Designing a minibinder against a Pantoea HTH luxR-type domain-containing protein

Target sequence: MLNIFTMDSDRWITESLRLYFSGQMISCLTLTSPDDPIPTGRGRNVVISELHFASKNLEETLRSLLLMQLKTPGVELVILTDISDEAVLNYVARHLKKALILSKKCPLATLVSAVLTPENVAAVAVPHGNADVLTEREFTLLRWLAGPRRMTEIGHALHLSNKTISHYKNTISRKLGCKNHMDFYHRLTSYGF

Starting binder sequence: MKLTEEQLKELEKRLEEYIKENPDTVTPQSLLNEIIPFAEQLDIDAFVSLMKVVFEAFNKELK

Co-folded model of the target and the binder:
Amino acid sequence: MLNIFTMDSDRWITESLRLYFSGQMISCLTLTSPDDPIPTGRGRNVVISELHFASKNLEETLRSLLLMQLKTPGVELVILTDISDEAVLNYVARHLKKALILSKKCPLATLVSAVLTPENVAAVAVPHGNADVLTEREFTLLRWLAGPRRMTEIGHALHLSNKTISHYKNTISRKLGCKNHMDFYHRLTSYGF
Amino acid sequence: MKLTEEQLKELEKRLEEYIKENPDTVTPQSLLNEIIPFAEQLDIDAFVSLMKVVFEAFNKELK
């Protein structure tokens, strides 16, 4: 018995997957939020989730998914995401250690294999490279750096110098591979900040 | 893989023909079933774009 639960703000994603799995005689229910209780059934229960939602940024979503794993022992988690930034995905992989992480640019057959026979699927390749993981501090700063506040305001709120905030911004920008300040802001917006 | 403009138009045409031949029984599910092997080869984003075409073809023929 296999029960699939999909969570994505893009209703075309959830409806398309529901129709596909229903045609395979596999239960597939759409959930609106990673905070909702998972109505688990007998057998395997697999959650397919994005990392950000219309009302929930990356940081909030990661927190909700961690809590979901704690409240629902034995649930399997597959991340299906439009985020491609290695430093972010490596951070997520460290925190969601049992999750499979897949790109929305992977073939549908790869997602199907990840759900049906996870032992046969190569995880989303997480590059082995230098400085390609956000630190805890760098990750928690994302919501501050995405907002309209100036570095002086952020520094005052966090009790950090402007020089220290600027250093964090430059380090994060480099780890994300941003080309300029506009790219940095758009990148953070793409995570739901 | 992604769909080209030519591939999308060809699939839309095939789906419209299927609907005309099966007007009383067609569902979005039966349309998807016609193309499942092709759909499984698509990137997820391309698959979703194809499903939008499937739903449009279905709704167009119901009018």
């Amino acid at each position: 018995m296999l029960n699939i639960f999909t969570m994505d703000s893009d209703r075309w994603i959830t409806e398309s997957l529901r129709l596909y799995f229903s045609g395979q005689m596999i239960s597939c229910l759409t959930l609106t939020s990673p905070d909702d209780p998972i109505p688990t059934g007998r057998g395997r229960n697999v959650v397919i989730s994005e990392l950000h939602f219309a009302s929930k940024n990356l940081e909030e979503t990661l927190r909700s998914l961690l809590l979901m794993q704690l409240k629902t022992p034995g649930v399997e988690l597959v991340i299906l995401t439009d985020i491609s930034d290695e430093a972010v995905l490596n951070y997520v992989a460290r925190h969601l250690k049992k999750a499979l992480i897949l790109s929305k640019k992977c073939p549908l057959a790869t997602l199907v294999s990840a759900v049906l026979t996870p032992e046969n699927v190569a995880a989303v390749a997480v590059p082995h490279g230098n400085a390609d993981v956000l630190t805890e501090r760098e990750f928690t700063l994302l919501r501050w750096l995405a907002g309209p506040r100036r570095m002086t305001e952020i520094g005052h709120a966090l009790h950090l110098s402007n020089k220290t905030i600027s250093h964090y911004k430059n380090t994060i920008s480099r780890k994300l591979g941003c080309k300029n300040h506009m790219d940095f802001y758009h990148r953070l917006t793409s995570y739901g900040f | 893989m992604k769909l080209t403009e030519e591939q999308l138009k060809e699939l839309e045409k095939r789906l419209e023909e299927y609907i005309k031949e099966n007007p009383d029984t067609v569902t979005p599910q039966s349309l998807l079933n016609e193309i499942i092997p092709f759909a499984e080869q698509l990137d997820i984003d391309a698959f979703v774009s194809l499903m939008k075409v499937v739903f449009e073809a279905f709704n167009k023929e119901l009018k």

All structures and outcomes here come from computational predictions assessed at the binding interface, not from measurements.

1. Problem: Is the starting binder improved by Gln29Met+Phe55Val? Solution: It appears not; predicted binding worsens, and both mutations are dropped. Binder Gln29 rests against target Leu19 and hydrogen-bonds to its backbone, whereas methionine shifts to target Ser22 and Gly23. Binder Leu32 also loses touch with that leucine. Val55 still meets target Trp12, with a smaller side chain, so either mutation could be responsible.

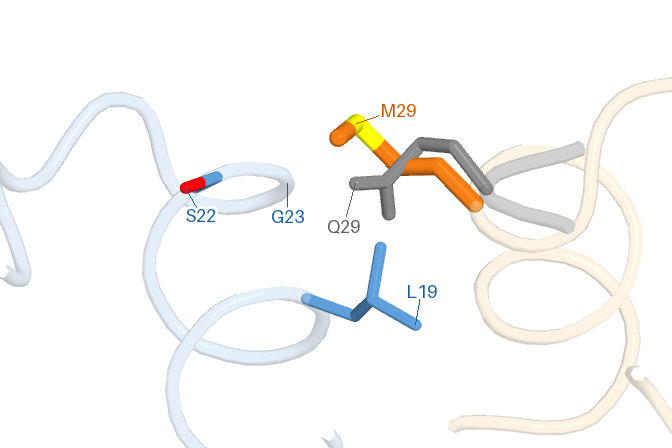
Gln29Met beside target Leu19, Ser22 and Gly23, with the old side chain gray, the new one orange and target residues blue. Dashes in these pictures mark polar contacts in a single prediction; some don't hold up in repeat predictions, and the text doesn't count them.

2. Problem: Should Lys52Val+Phe55Tyr go into the affinity-maturation round? Solution: Optional; predicted binding is about the same, and the starting design stays. Both binder positions keep their contact with target Trp12. Tyrosine also reaches target Leu19 and hydrogen-bonds to Glu15, but these additions bring no evident net gain in this pairing.

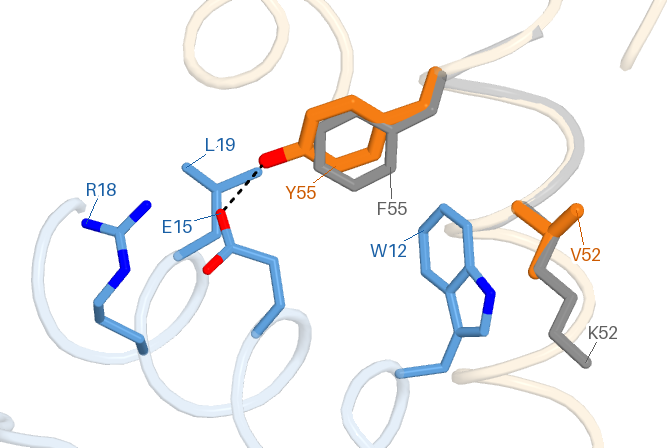
Lys52Val+Phe55Tyr with target Trp12, Glu15, Arg18 and Leu19.

3. Problem: Consider Glu40Leu+Phe55Tyr+Leu62Tyr. Does it raise, lower, or preserve binding? Solution: It raises predicted binding, giving the best design so far. In the binder's second helix, Leu40 gives up glutamate's hydrogen bond to target Tyr20 but lies against that ring, Leu108 and Ala109, keeping the backbone bond to Ala109. This largely nonpolar patch plausibly prefers leucine to a charge. Binder Tyr55 repeats its trial 2 contacts and Tyr62 makes no lasting contact, so Leu40 is the likeliest contributor, though it is not tested alone.

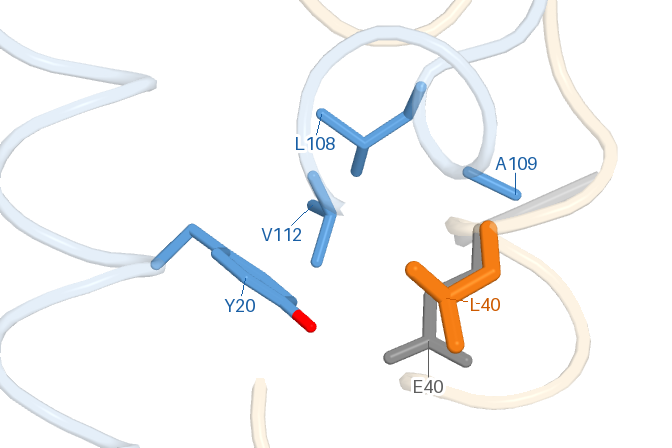
Glu40Leu with target Tyr20, Leu108, Ala109 and Val112.

4. Problem: What does Gln29Phe+Leu32Tyr do to the interaction? Solution: It greatly loosens the modelled interaction, and the pair is discarded. Binder Phe29 abandons target Leu19 for Gly23. Binder Tyr32 adds a hydrogen bond to the backbone of target Tyr20, yet farther away, binder Ile44 and Asp45 lose contacts with target Lys104. The bulkier rings may shift how the whole binder sits.

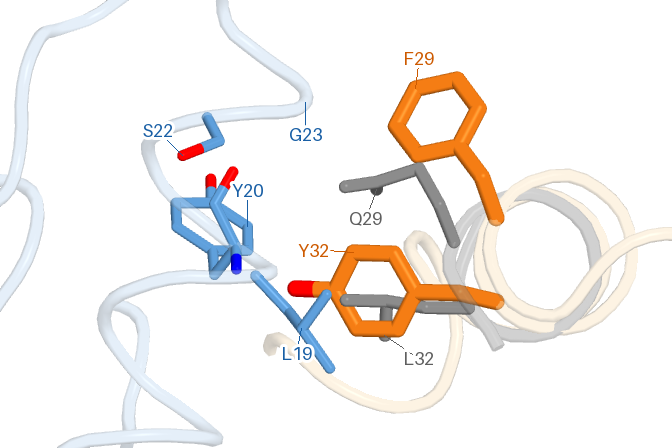
Gln29Phe+Leu32Tyr with target Leu19, Tyr20, Ser22 and Gly23.

5. Problem: Is the best design so far improved by Ser49Glu+Met51Thr? Solution: It appears so; predicted binding strengthens, and both mutations are kept. In the binder's third helix, Thr51 trades methionine's contact with target Leu19 for Trp12 and hydrogen-bonds to target Ser16. Its shorter side chain may let the helices settle closer: binder Ile36 and Phe47 now reach target Tyr20, although binder Gln29 loses its hydrogen bond. Binder Glu49 has no steady partner, but an indirect contribution remains possible.

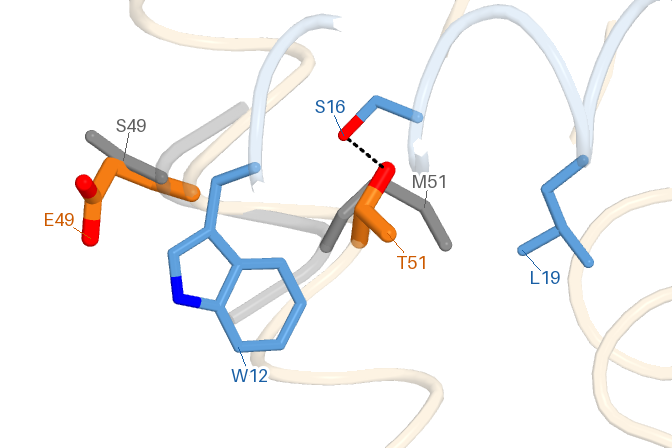
Ser49Glu+Met51Thr with target Trp12, Ser16 and Leu19.

6. Problem: Should Pro28Glu+Gln29Phe+Phe47Lys go into the affinity-maturation round? Solution: No; it is predicted to undermine binding severely. The binder can no longer be placed reliably, so its new contacts are unknown. Previously, binder Pro28 and Gln29 touch target Leu19, while Phe47 sits among target Ser16, Tyr20 and Leu108. Putting a charge in that largely nonpolar site is one plausible cause.

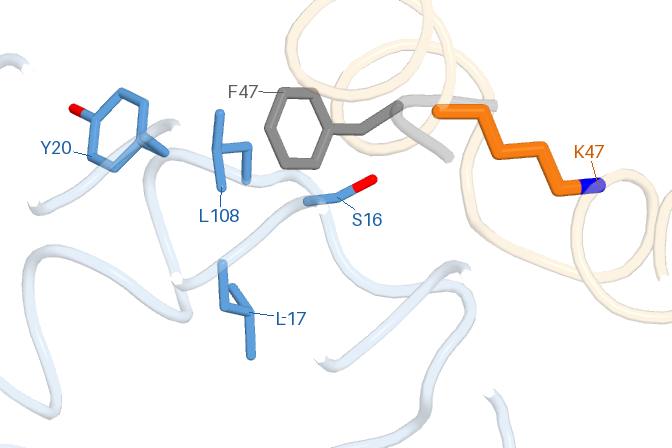
Phe47Lys with target Ser16, Leu17, Tyr20 and Leu108.

7. Problem: Consider Gln29Glu+Gln41Lys. Does it raise, lower, or preserve binding? Solution: It raises computed binding, and this becomes the best design so far. Binder Glu29 stays against target Leu19 while forming a salt bridge with Arg18 and a hydrogen bond to Ser22. Binder Asn33 and Tyr55 gain hydrogen bonds to the target's Gly23 backbone and Arg18, respectively. Binder position 41 only grazes target Pro107 before and after, so the new polar network seems the likelier explanation.

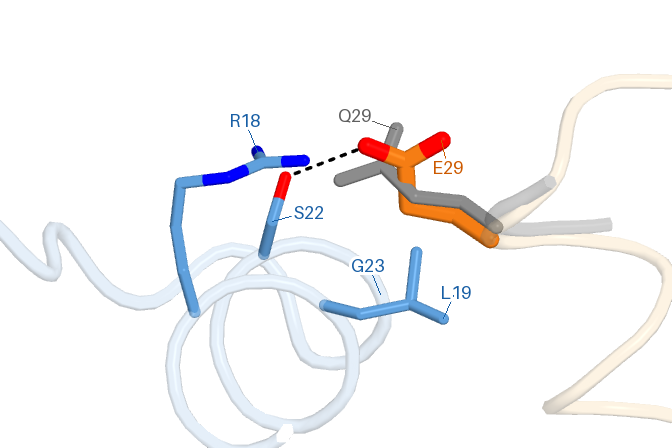
Gln29Glu with target Arg18, Leu19, Ser22 and Gly23.

8. Problem: What does Asp43Ile+Tyr55Ala do to the interaction? Solution: It sharply loosens the predicted interaction and is rejected. No dependable bound arrangement emerges. Alanine lacks the ring that covers target Trp12 and Leu19 and the hydroxyl that can bond to Glu15 and Arg18. In the binder's loop, Ile43 removes a negative charge beside target Lys105. Either loss could matter.

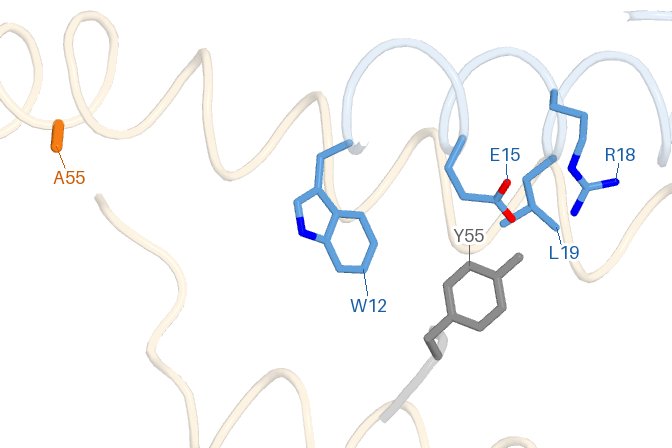
Tyr55Ala, laid onto the earlier design's pose, with target Trp12, Glu15, Arg18 and Leu19.

9. Problem: Is the best design so far improved by Pro28Val+Ala39Glu? Solution: It appears not; predicted binding worsens greatly, and neither mutation is kept. Binder Val28 meets target Leu19 more fully, while Glu39 only brushes target Tyr20 and Leu108. Binder Leu32 slips off target Tyr20, and binder Asn33 and Tyr55 lose the hydrogen bonds gained in trial 7. A charge beside the nonpolar patch, or the loss of proline's rigidity, may unsettle the second helix.

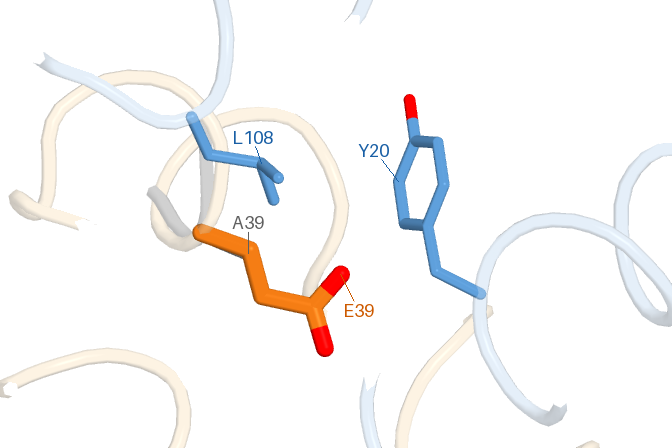
Ala39Glu with target Tyr20 and Leu108.

10. Problem: Should Ala39Ser+Ile44Glu go into the affinity-maturation round? Solution: No; modelled binding falls steeply, leaving no trustworthy placement of the binder. Binder Ala39 has only a glancing contact to lose, but Ile44 nestles among target Leu80, Lys104, Leu108 and Leu111. Burying a carboxylate among those leucines is probably costly, though the serine's share is unknown.

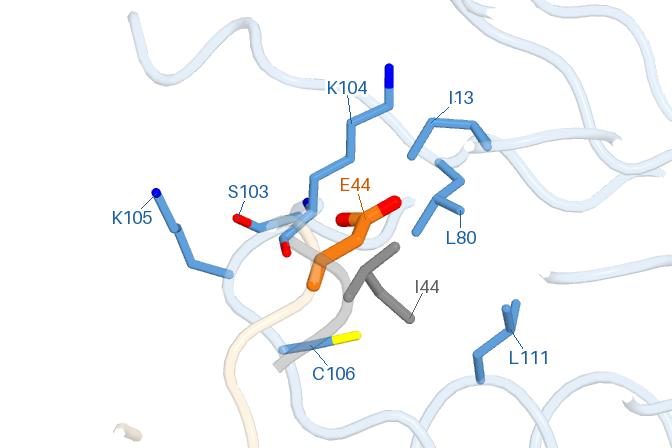
Ile44Glu, laid onto the earlier design's pose, with target residues including Ile13, Leu80, Lys104 and Leu111.

11. Problem: Consider Glu29Lys+Asn33Met+Ala57Thr. Does it raise, lower, or preserve binding? Solution: It lowers predicted binding and is set aside. Reversing the charge at binder position 29 removes the salt bridge to target Arg18. Binder Met33 still touches target Gly23 but lacks asparagine's hydrogen bonds to that residue and Gln24. Binder Thr57 makes no stable contact, so the broken polar network is the probable cause.

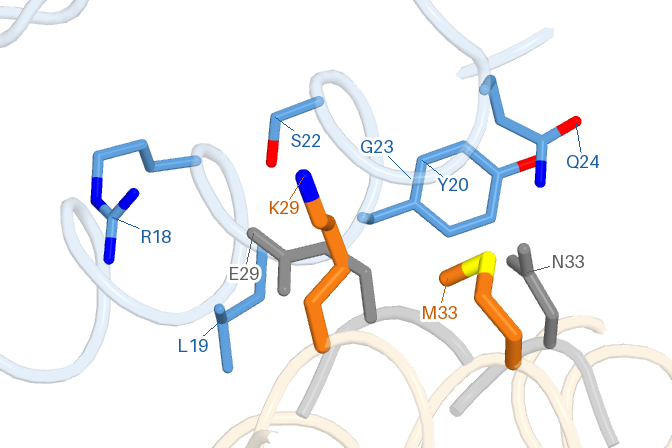
Glu29Lys+Asn33Met with target residues including Arg18, Ser22, Gly23 and Gln24.

12. Problem: What does Glu29Thr+Tyr55Lys do to the interaction? Solution: It loosens the computed interaction, so the best design so far stands. Binder Thr29 reaches only target Gly23, losing the links to Arg18 and Ser22. Binder Lys55 forms a salt bridge with target Glu15 but leaves Trp12 and Leu19. The new charge pair apparently cannot repay these combined losses.

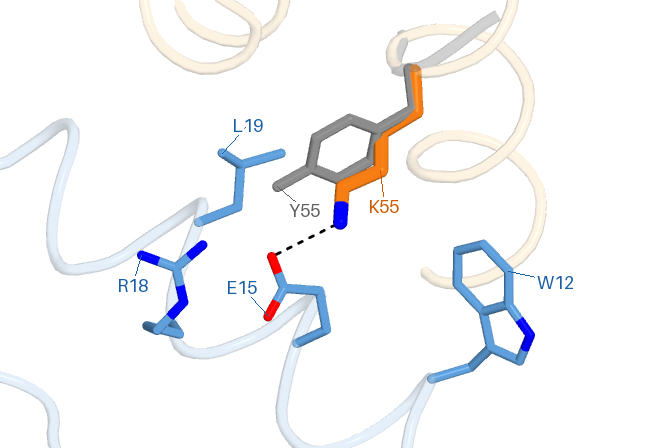
Tyr55Lys with target Trp12, Glu15, Arg18 and Leu19.

13. Problem: Is the binder improved by Ala39Lys+Leu40Ile+Leu42His? Solution: It appears not; predicted binding is far worse, and all are dropped. Binder His42 keeps the backbone bond to target Leu108, but Lys39 and Ile40 have no sustained contact with the target. Binder Ile44 also parts from target Leu80, and binder Tyr55 from target Trp12. Isoleucine branches closer to the backbone than leucine, and this shape or the neighboring mutations may disturb the end of the helix.

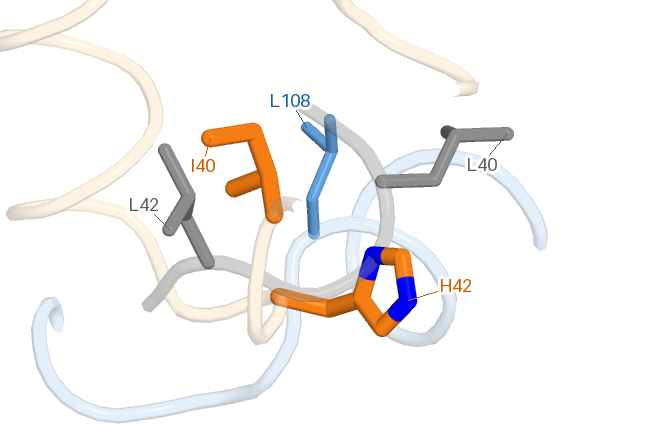
Leu40Ile+Leu42His near target Leu108, with the old binder laid onto the new pose.

14. Problem: Should Glu29Arg+Ile44Val go into the affinity-maturation round? Solution: No; it is expected to undermine binding. Binder Arg29 hydrogen-bonds to the backbone of target Ser22 but forfeits the salt bridge with Arg18. The shorter Val44 keeps its backbone bonds to target Lys104 and Cys106 yet no longer reaches Leu108. Both mismatched charge and a less filled pocket may contribute.

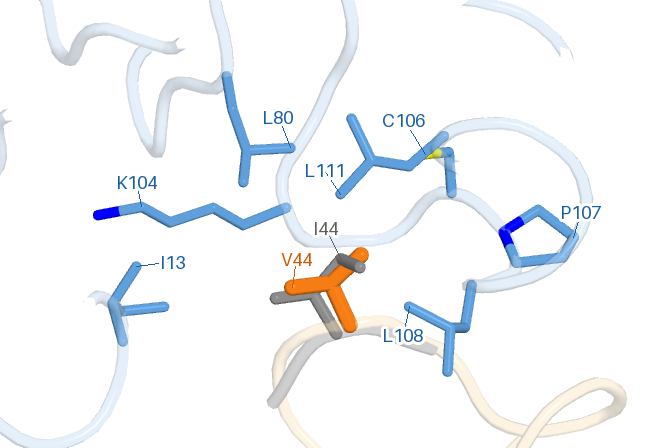
Ile44Val with target residues including Leu80, Lys104, Cys106, Leu108 and Leu111.

15. Problem: Consider Glu29Tyr+Ile44Tyr+Lys52Leu. Does it raise, lower, or preserve binding? Solution: It greatly lowers predicted binding and is not adopted. Binder Tyr29 loses the polar links to target Arg18 and Ser22. Binder Tyr44 reaches target Ile13 and Leu17 but loses Leu108 and the backbone bond to Cys106, suggesting that the ring is too large. Binder Leu52 stays on target Trp12, while binder Thr51 and Tyr55 leave it.

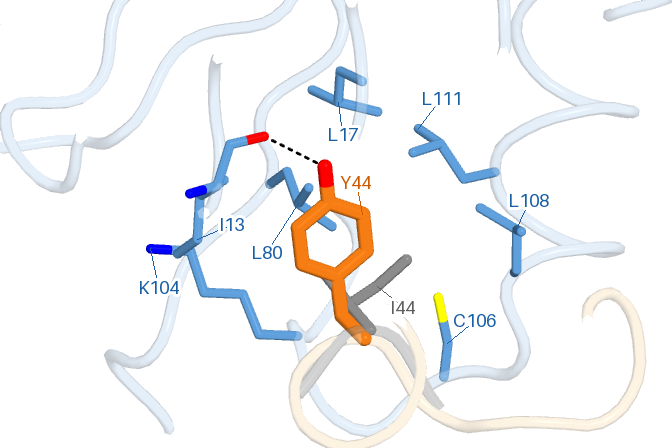
Ile44Tyr with target residues including Ile13, Leu17, Leu80, Cys106 and Leu108.

The best design overall comes from trial 7 and is predicted to bind far better than the start, with a confidently modelled interface. It carries Gln29Glu+Glu40Leu+Gln41Lys+Ser49Glu+Met51Thr+Phe55Tyr+Leu62Tyr.

Final binder sequence: MKLTEEQLKELEKRLEEYIKENPDTVTPESLLNEIIPFALKLDIDAFVELTKVVYEAFNKEYK

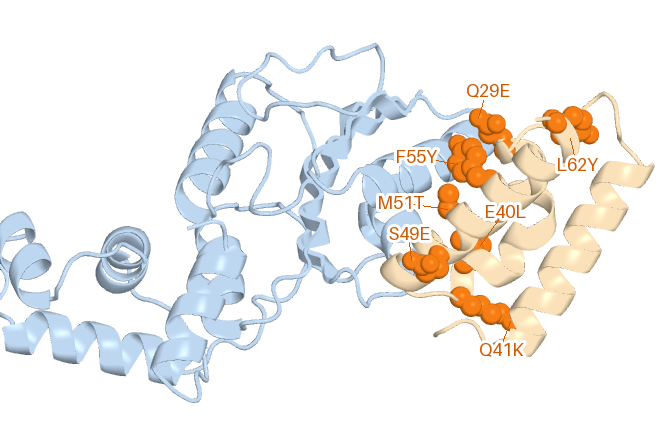
The final complex, with the target pale blue, the binder pale orange and side chains that differ from the start as orange spheres.

The predictions favor a close-fitting nonpolar center: binder Leu32, Ile36, Leu40 and Phe47 around target Tyr20, and binder Ile44 among target Leu80, Leu108 and Leu111. Backbone hydrogen bonds from binder positions 40, 42 and 44 secure this region. Binder Val48, Thr51, Lys52 and an aromatic residue at 55 cover target Trp12.

They also favor matched polar partners: binder Glu29 for target Arg18 and Ser22, binder Asn33 for target Gly23 and Gln24, a small hydroxyl-bearing residue at 51 for target Ser16, and binder Asp45 for target Lys105. They disfavor charges at binder positions 39, 44 and 47, resizing Ile44, replacing Glu29 and removing the ring at 55. Because every trial combines mutations, these single-position preferences remain inferences.